The target is a DUF882 domain-containing protein from Pseudomonadota, possibly a single domain of it.

Target sequence: MSQPAVQLASAAPQADLDPPPDIFDAQLLDMEFWLKPRTISVTRPASGEKARLLYWKDGEMIDAAYQELCHLLRDVNGKETAPIDPKLLETLWGTQAFVARYGIESPVEILSGYRTPNSNKKLIEQGVPAARQSLHILGRAADIRIANLNAEVLGGLVRSFRQGGVGYYYRNTPQGGWIHADTGLKRTWKG

Its site centres on a helix bearing Met31, Glu32, Trp34 and Leu35, with Trp56, Lys87 and several loops completing the surface. The binder is a 65-residue minibinder with four helices.

Starting binder: MSRRERRIRLLRELLRRAGLDGIVVDENTTEEELARIWADPEEKRRIMDAFHEMPYDEWSEVLRR

Here is the predicted structure of the unmutated complex.
């Protein structure tokens, strides 16, 4: 068994927060966690954009904030915006809100969100392992990381939400890589 | 509709989707009774699976004023 509590302790201060679990397990959360007003902080490195947006409250999507999130998650290279699956936004928000309990308040960095079919085709032609049926093409996936949170720990948390697939992309970086999160089949893979 | 009423309606729907229809909740359900539902790890897992599987467009129907 890995040492998730050690990993968490290296990632976050513990003042006024719950003790870290051995692994993040969001199945321990109740309805009240998910029913809070949802303010999410997002950065998009490809465009330099960032925002902090209240996008959901009391069962209602706030349209202006939702449209701004779709803009932030757009295909920057393809210059196209598409609707983002609200379940993906729920995953991103839940991740941020969960780790905030442990003092990690960094924005979610969106490395890739929606991809036009043409942008995805170009990745395949360039030899990047991208699926022709990628959920990025459907606005149902994002590649993400969070400062001060190791990618393996981030992936475990996202997986515990049971909202879709999780791909682990390990790299020699401060966060150890990034995570693909989607709203498709509940699969786990290493990229 | 009050926040509590929305929570009860949502929980009732989640219990139905989770196959836990034998657990009845309404406005008169005490906080102690609610705590017992959440204390059982298997029931909690089934309820939260149903929560996360709920189609997003059905949320407003369950929580509608």
């Amino acid at each position: 068994m890995s040492q998730p509590a050690v990993q968490l302790a290296s990632a976050a201060p513990q003042a006024d927060l719950d003790p870290p679990p051995d692994i993040f397990d969001a199945q321990l959360l109740d309805m009240e966690f998910w029913l809070k007003p949802r303010t999410i902080s997002v950065t998009r490195p490809a465009s330099g954009e960032k925002a902090r947006l209240l996008y959901w409250k009391d069962g209602e999507m706030i349209d202006a904030a939702y449209q701004e999130l779709c803009h932030l998650l757009r295909d920057v290279n393809g210059k196209e915006t598409a609707p983002i699956d609200p379940k993906l936004l729920e995953t991103l928000w839940g991740t941020q809100a969960f780790v905030a309990r442990y003092g990690i308040e960094s924005p979610v960095e969106i490395l890739s969100g929606y991809r036009t079919p043409n942008s995805n085709k170009k990745l395949i032609e360039q030899g990047v392992p991208a699926a022709r049926q990628s959920l990025h093409i459907l606005g149902r996936a994002a590649d993400i990381r969070i400062a001060n949170l190791n990618a393996e720990v981030l992936g475990g948390l996202v997986r515990s939400f049971r909202q879709g697939g999780v791909g682990y992309y390990y790299r020699n970086t401060p966060q150890g890589g990034w995570i693909h999160a989607d709203t498709g089949l509940k699969r786990t893979w290493k990229g | 509709m009050s926040r509590r009423e929305r929570r009860i309606r949502l929980l009732r729907e989640l219990l139905r989707r989770a196959g836990l229809d034998g657990i009845v909740v309404d406005e008169n359900t005490t906080e102690e009774e609610l705590a017992r539902i959440w204390a059982d790890p298997e029931e909690k897992r089934r309820i939260m699976d149903a929560f996360h599987e709920m189609p997003y467009d059905e949320w407003s129907e369950v929580l509608r004023r």

Every structure and binding outcome here comes from computation rather than experiment. Each variant applies one or more swaps to the binder and is compared with the current lead, the best design up to that point.

## Variant 1: position 38

What happens on changing tryptophan 38 to phenylalanine in helix 2?

Predicted affinity decreases. The tryptophan rests against target Met31, and with phenylalanine the complex cannot be modelled reliably. A smaller ring may cover the methionine less well, at a cost in this particular design. The starting binder remains the current lead.

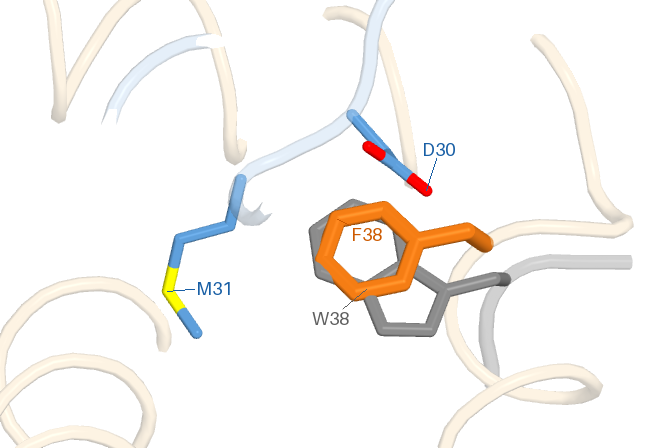
Tryptophan 38 to phenylalanine beside target Asp30 and Met31, with the old side chain gray, the new one orange and target residues blue. In every panel, a dashed line is a polar contact in that particular model; some don't hold up in repeat predictions, and the text doesn't count them.

## Variant 2: positions 56 and 59

How does helix 4 take tyrosine 56 to tryptophan together with tryptophan 59 to phenylalanine?

The predicted effect is positive, and this becomes the current lead. Binder Trp56 keeps the tyrosine's contacts with target Trp56, Met61, Pro86 and Lys87. Phe59 settles against target Leu35 and Trp56, where its predecessor only grazed Leu35 and Lys87. Elsewhere, binder Arg6, Phe51 and His52 gain interactions with target Asp58, Glu90 and Gln163 respectively, while Met54 loses its backbone hydrogen bond to target Lys87. The rings probably fit better, though neither swap can be credited alone.

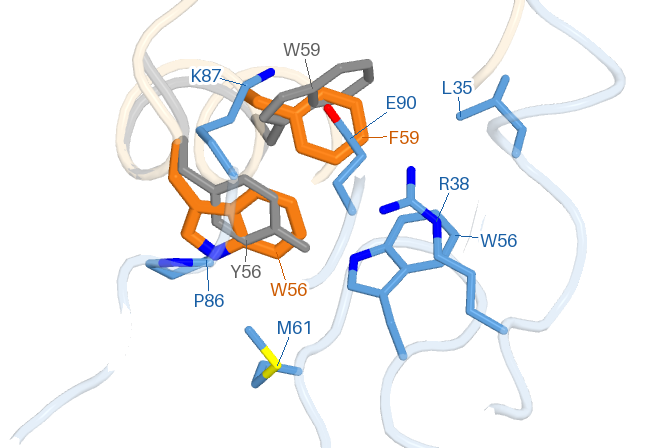
Tyrosine 56 to tryptophan and tryptophan 59 to phenylalanine, with target Leu35, Trp56, Met61, Pro86 and Lys87.

## Variant 3: position 45

What does a charge reversal in helix 3, arginine 45 to aspartate, do?

The modelled interaction gets stronger. The arginine has no consistent partner, whereas aspartate forms a salt bridge with target Arg162, a likely source of the gain. Binder Met54 also recovers its backbone bond to target Lys87. The swap is carried forward.

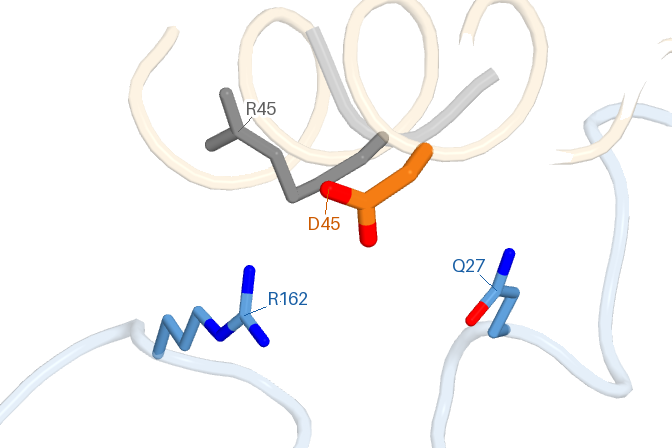
Arginine 45 to aspartate, with target Gln27 and Arg162.

## Variant 4: position 52

What follows from histidine 52 to leucine, further along helix 3?

This variant is predicted to bind far worse and is dropped. Histidine lies against target Trp34, Phe161 and Gln163, hydrogen bonding to Gln163 and the Phe161 backbone. Leucine's side chain cannot form such bonds, which may be why no trustworthy complex emerges.

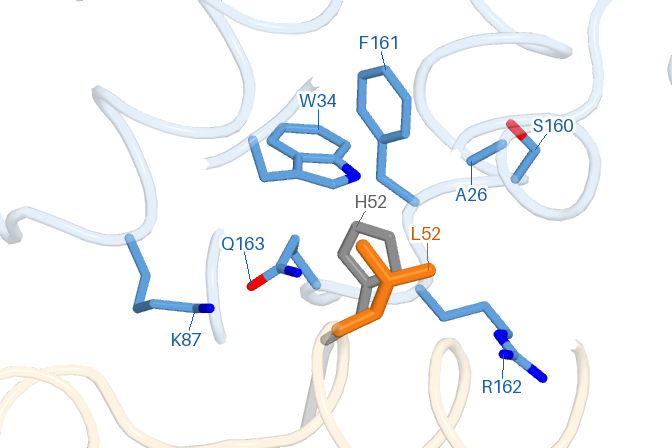
Histidine 52 to leucine, with target Trp34, Phe161 and Gln163.

## Variant 5: positions 7, 11 and 59

What comes of arginine 7 to glutamine and leucine 11 to phenylalanine in helix 1, plus phenylalanine 59 to leucine?

Predicted affinity decreases sharply, so the current lead stands. Binder Arg7 pairs with target Glu32, Arg7 and Leu11 touch target Met31, and Phe59 covers target Leu35 and Trp56. The variant has no dependable placement. Lost charge, crowding at position 11 and thinner packing at position 59 are all possible causes.

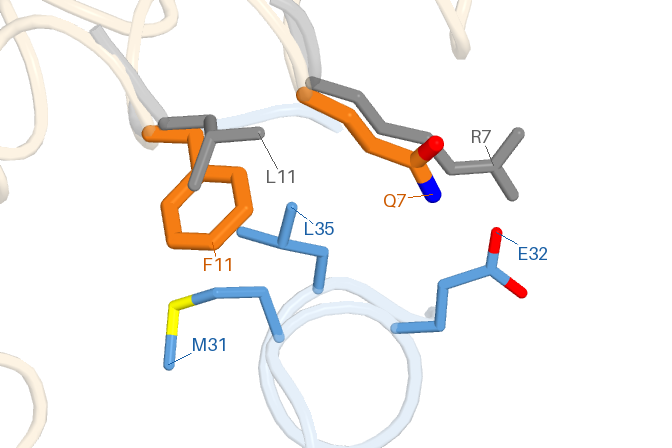
Arginine 7 to glutamine and leucine 11 to phenylalanine, with target Met31, Glu32 and Leu35.

## Variant 6: position 45

How does aspartate 45 to histidine fare?

It is computed to be unfavorable, and aspartate stays. Histidine gives up the salt bridge to target Arg162 and merely brushes target Gln27. A salt bridge between binder Arg6 and target Asp58 also disappears, so the cost may not be entirely local.

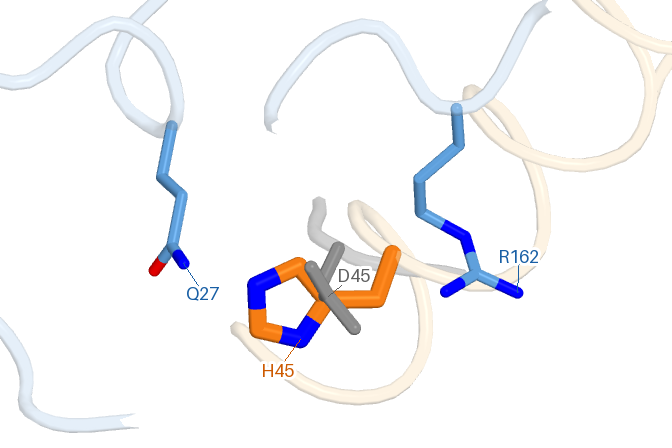
Aspartate 45 to histidine, with target Gln27 and Arg162.

## Variant 7: position 56

What is the effect of tryptophan 56 to serine?

The modelled interaction gets much weaker, and the swap is discarded. The binder's indole ring spans target Trp56, Met61, Pro86 and Lys87. Small, polar serine presumably leaves this largely nonpolar patch uncovered, and the binder's position becomes uncertain.

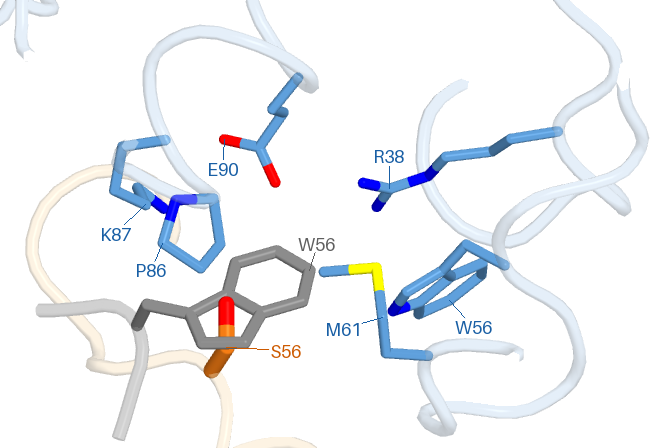
Tryptophan 56 to serine, with target Trp56, Met61, Pro86 and Lys87.

## Variant 8: positions 3 and 51

What about arginine 3 to glutamate in helix 1, with phenylalanine 51 to tyrosine in helix 3?

Predicted affinity increases, and both swaps join the current lead. Tyr51 preserves the ring's contacts with target Trp34 and Glu90 while adding hydrogen bonds to target Arg38 and Glu90. Position 3, previously without a stable contact, now puts a negative charge near target Glu32, and binder His52 loses its bond to the target's Phe161 backbone. The new hydroxyl is a plausible benefit, but this pairing does not isolate it.

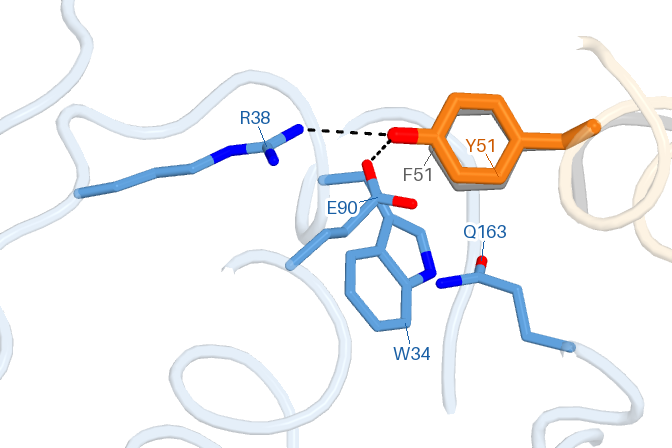
Phenylalanine 51 to tyrosine, with target Trp34, Arg38 and Glu90.

## Variant 9: positions 7, 45 and 54

How do arginine 7 to lysine, aspartate 45 to arginine and, in a loop, methionine 54 to leucine act together?

The combination is predicted to bind better and becomes the current lead. Lys7 meets target Met31 and Glu32 as arginine does, and Leu54 retains the backbone bond to target Lys87. Arg45 gives up the bridge to target Arg162 without finding another partner. These contacts do not explain the gain, but they suggest that this bridge is dispensable.

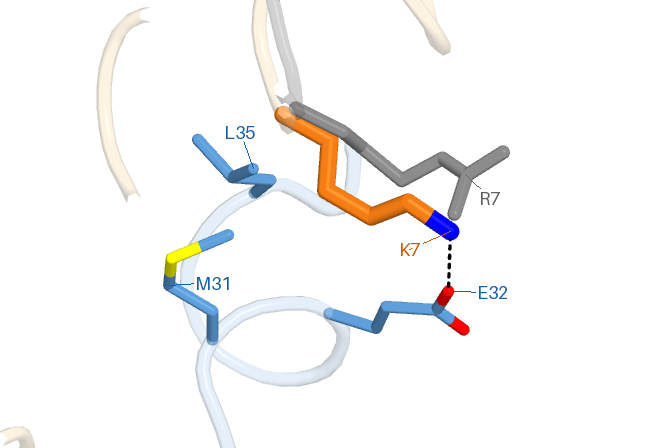
Arginine 7 to lysine, with target Met31, Glu32 and Leu35.

## Variant 10: position 6

What does arginine 6 to alanine do in helix 1?

The predicted effect is strongly negative. Arginine lies along target Asp58 and forms a salt bridge with it, while alanine makes no lasting contact. Both reach and charge probably matter at this acidic loop, and Arg6 is retained.

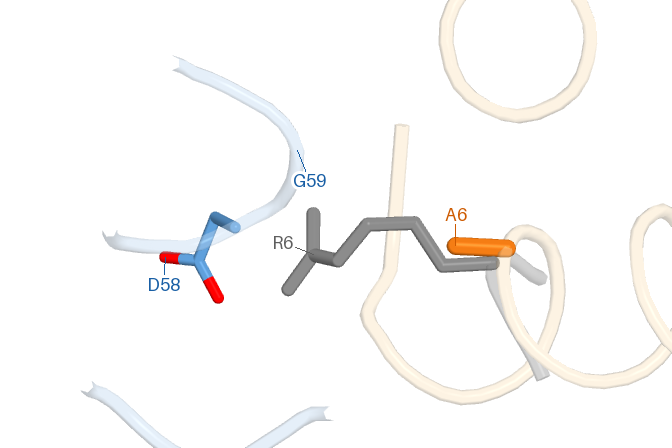
Arginine 6 to alanine, with target Asp58 and Gly59.

## Variant 11: position 10

One helical turn along, what results from leucine 10 to tryptophan?

The swap is computed to be highly unfavorable and is set aside. Leucine nestles against target Met31 and Leu35, but with tryptophan no convincing arrangement is found. The space between the helices is probably too tight for so large a ring.

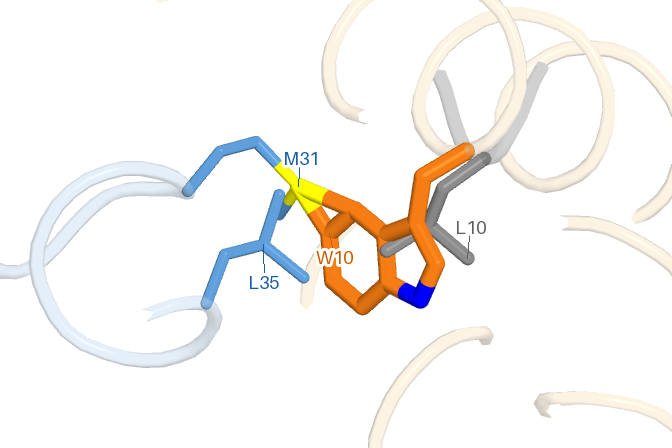
Leucine 10 to tryptophan, with target Met31 and Leu35.

## Variant 12: positions 51 and 59

What if tyrosine 51 to phenylalanine and phenylalanine 59 to tryptophan restore those starting residues?

Predicted affinity decreases steeply, and neither swap is kept. Position 51 loses the hydroxyl that bonds to target Arg38 and Glu90, while position 59 brings a bulkier ring toward target Leu35 and Trp56. Either could be responsible, and the modelled complex is too uncertain to say which.

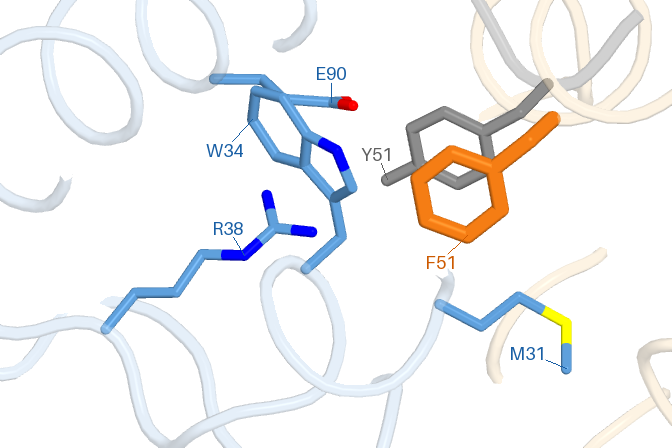
Tyrosine 51 to phenylalanine, with target Trp34, Arg38 and Glu90.

## Variant 13: positions 7 and 38

How does lysine 7 to arginine combine with tryptophan 38 to phenylalanine?

Predicted affinity is essentially unchanged, so the current lead stays. Arg7 keeps the contact with target Met31 and the bridge to Glu32, and also reaches Leu35. Phe38 only skims target Met31, where tryptophan covers Asp30 and Met31, and binder Glu31 comes near the like-charged target Glu32. Gains and losses may cancel, or this interface may tolerate Phe38 better than the starting one does.

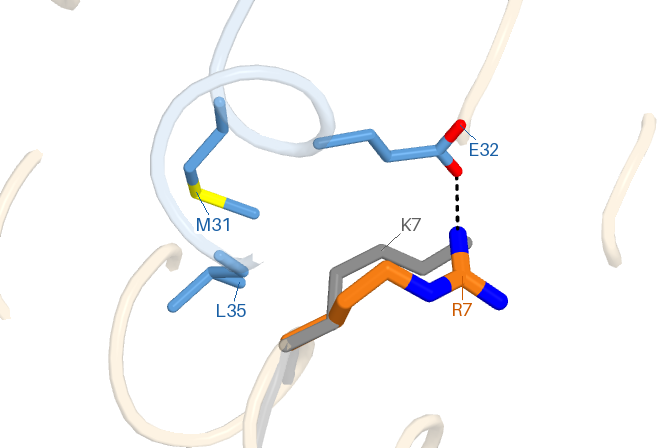
Lysine 7 to arginine, with target Met31, Glu32 and Leu35.

## Variant 14: positions 6 and 63

What happens with arginine 6 to methionine and, in helix 4, leucine 63 to valine?

The pair is predicted to bind much worse and is rejected. Met6 touches target Leu35 and Asp58 but cannot form a salt bridge. Leu63 sits against target Trp56 and Gly59, whereas the shorter valine hardly reaches even target Leu35. The result fits a need for charge at position 6, though lost packing may contribute.

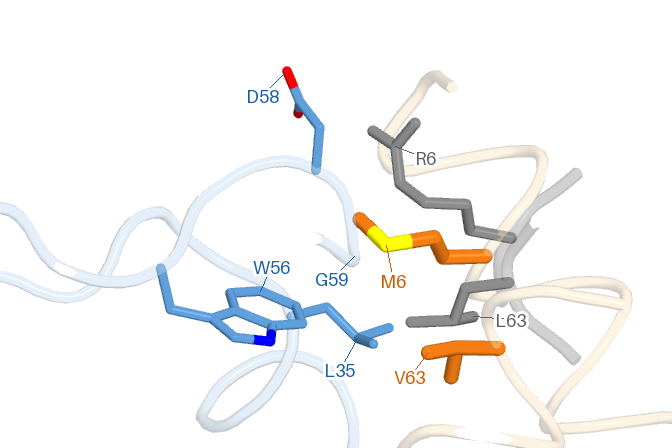
Arginine 6 to methionine and leucine 63 to valine, with target Leu35, Trp56, Asp58 and Gly59.

## Variant 15: positions 44 and 51

How does helix 3 respond to lysine 44 to glutamine with tyrosine 51 to glutamate?

The modelled interaction gets far weaker, leaving the current lead in place. Lys44 hydrogen bonds to the backbone of target Gln27, which the shorter glutamine may not reach. Glu51 would remove a ring from target Trp34 and set an acid beside target Glu90. Both explanations are tentative, since the variant cannot be placed with confidence.

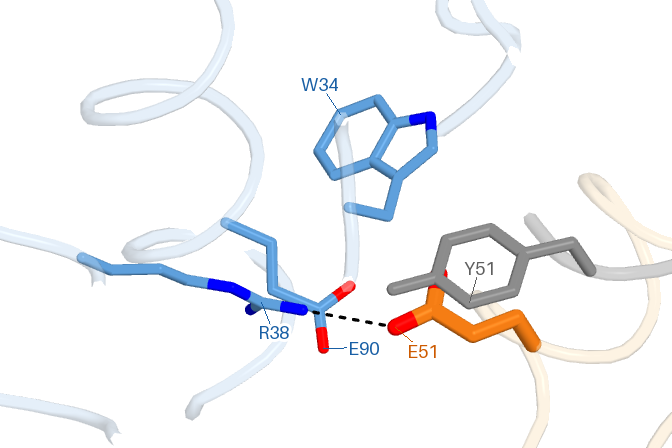
Tyrosine 51 to glutamate, with target Trp34, Arg38 and Glu90.

## Variant 16: position 11

What is the consequence of leucine 11 to lysine?

A large negative effect is predicted, and leucine stays. It makes a nonpolar contact with target Met31, whereas the lysine variant yields no credible complex. Burying a charge against methionine is probably costly.

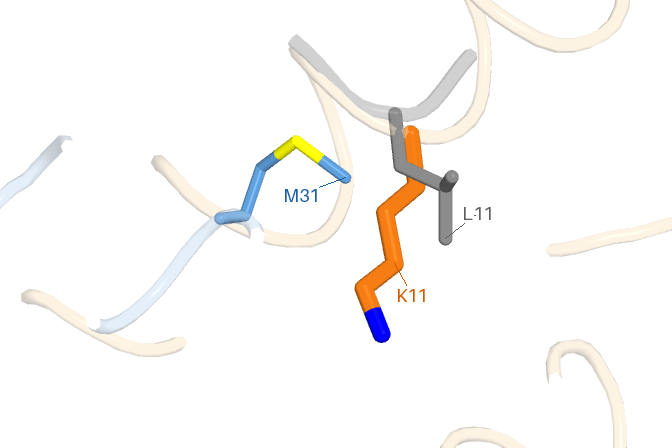
Leucine 11 to lysine, with target Met31.

## Variant 17: positions 7, 51 and 63

What do lysine 7 to glutamate, tyrosine 51 to methionine and leucine 63 to methionine produce?

Together they are computed to be very unfavorable and are not adopted. Glu7 still touches target Met31 but faces Glu32 with a like charge. Met51 contacts target Met31 and Trp34 without tyrosine's hydrogen bonds, while Met63 keeps leucine's partners and adds target Leu35. Binder Leu14 also leaves target Met31, and Leu54 loses its bond to target Lys87. The polar losses seem to outweigh the new packing, though no single swap can be blamed.

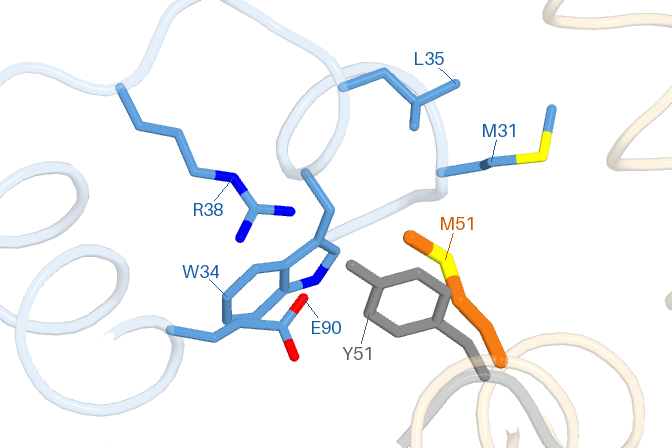
Tyrosine 51 to methionine, with target Met31, Trp34, Arg38 and Glu90.

## What this target wants

The best design is variant 9, which is predicted to bind far better than the start. It differs by Glu3, Lys7, Tyr51, Leu54, Trp56 and Phe59.

Final binder: MSERERKIRLLRELLRRAGLDGIVVDENTTEEELARIWADPEEKRRIMDAYHELPWDEFSEVLRR

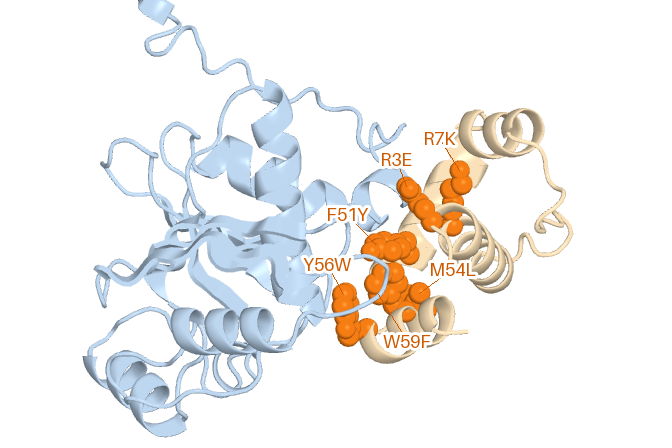
The final complex, with the target pale blue, the binder pale orange and side chains that differ from the start as orange spheres.

The predictions favor a closely fitted nonpolar centre. Binder Leu10, Leu11, Leu14 and Trp38 surround target Met31. In helix 4, a large aromatic at 56 covers target Trp56, Met61, Pro86 and Lys87, with phenylalanine at 59 and leucine at 63 continuing the packing around target Trp56.

Around that centre, they favor matched polar groups: arginine at 6 for target Asp58, lysine or arginine at 7 for Glu32, tyrosine at 51 for Arg38 and Glu90, and histidine at 52 for Gln163. Aspartate at 45 helps as a single swap, although the best design does without it. Binder Asp49 and Glu53 form salt bridges with target Arg162 and Lys186, but no variant tests them.

The predictions argue against great bulk at 10, a charge at 11, a small side chain at 6 or 56, and leucine at 52. Acids at 7 or 51 also look unfavorable, though that evidence comes only from combined swaps.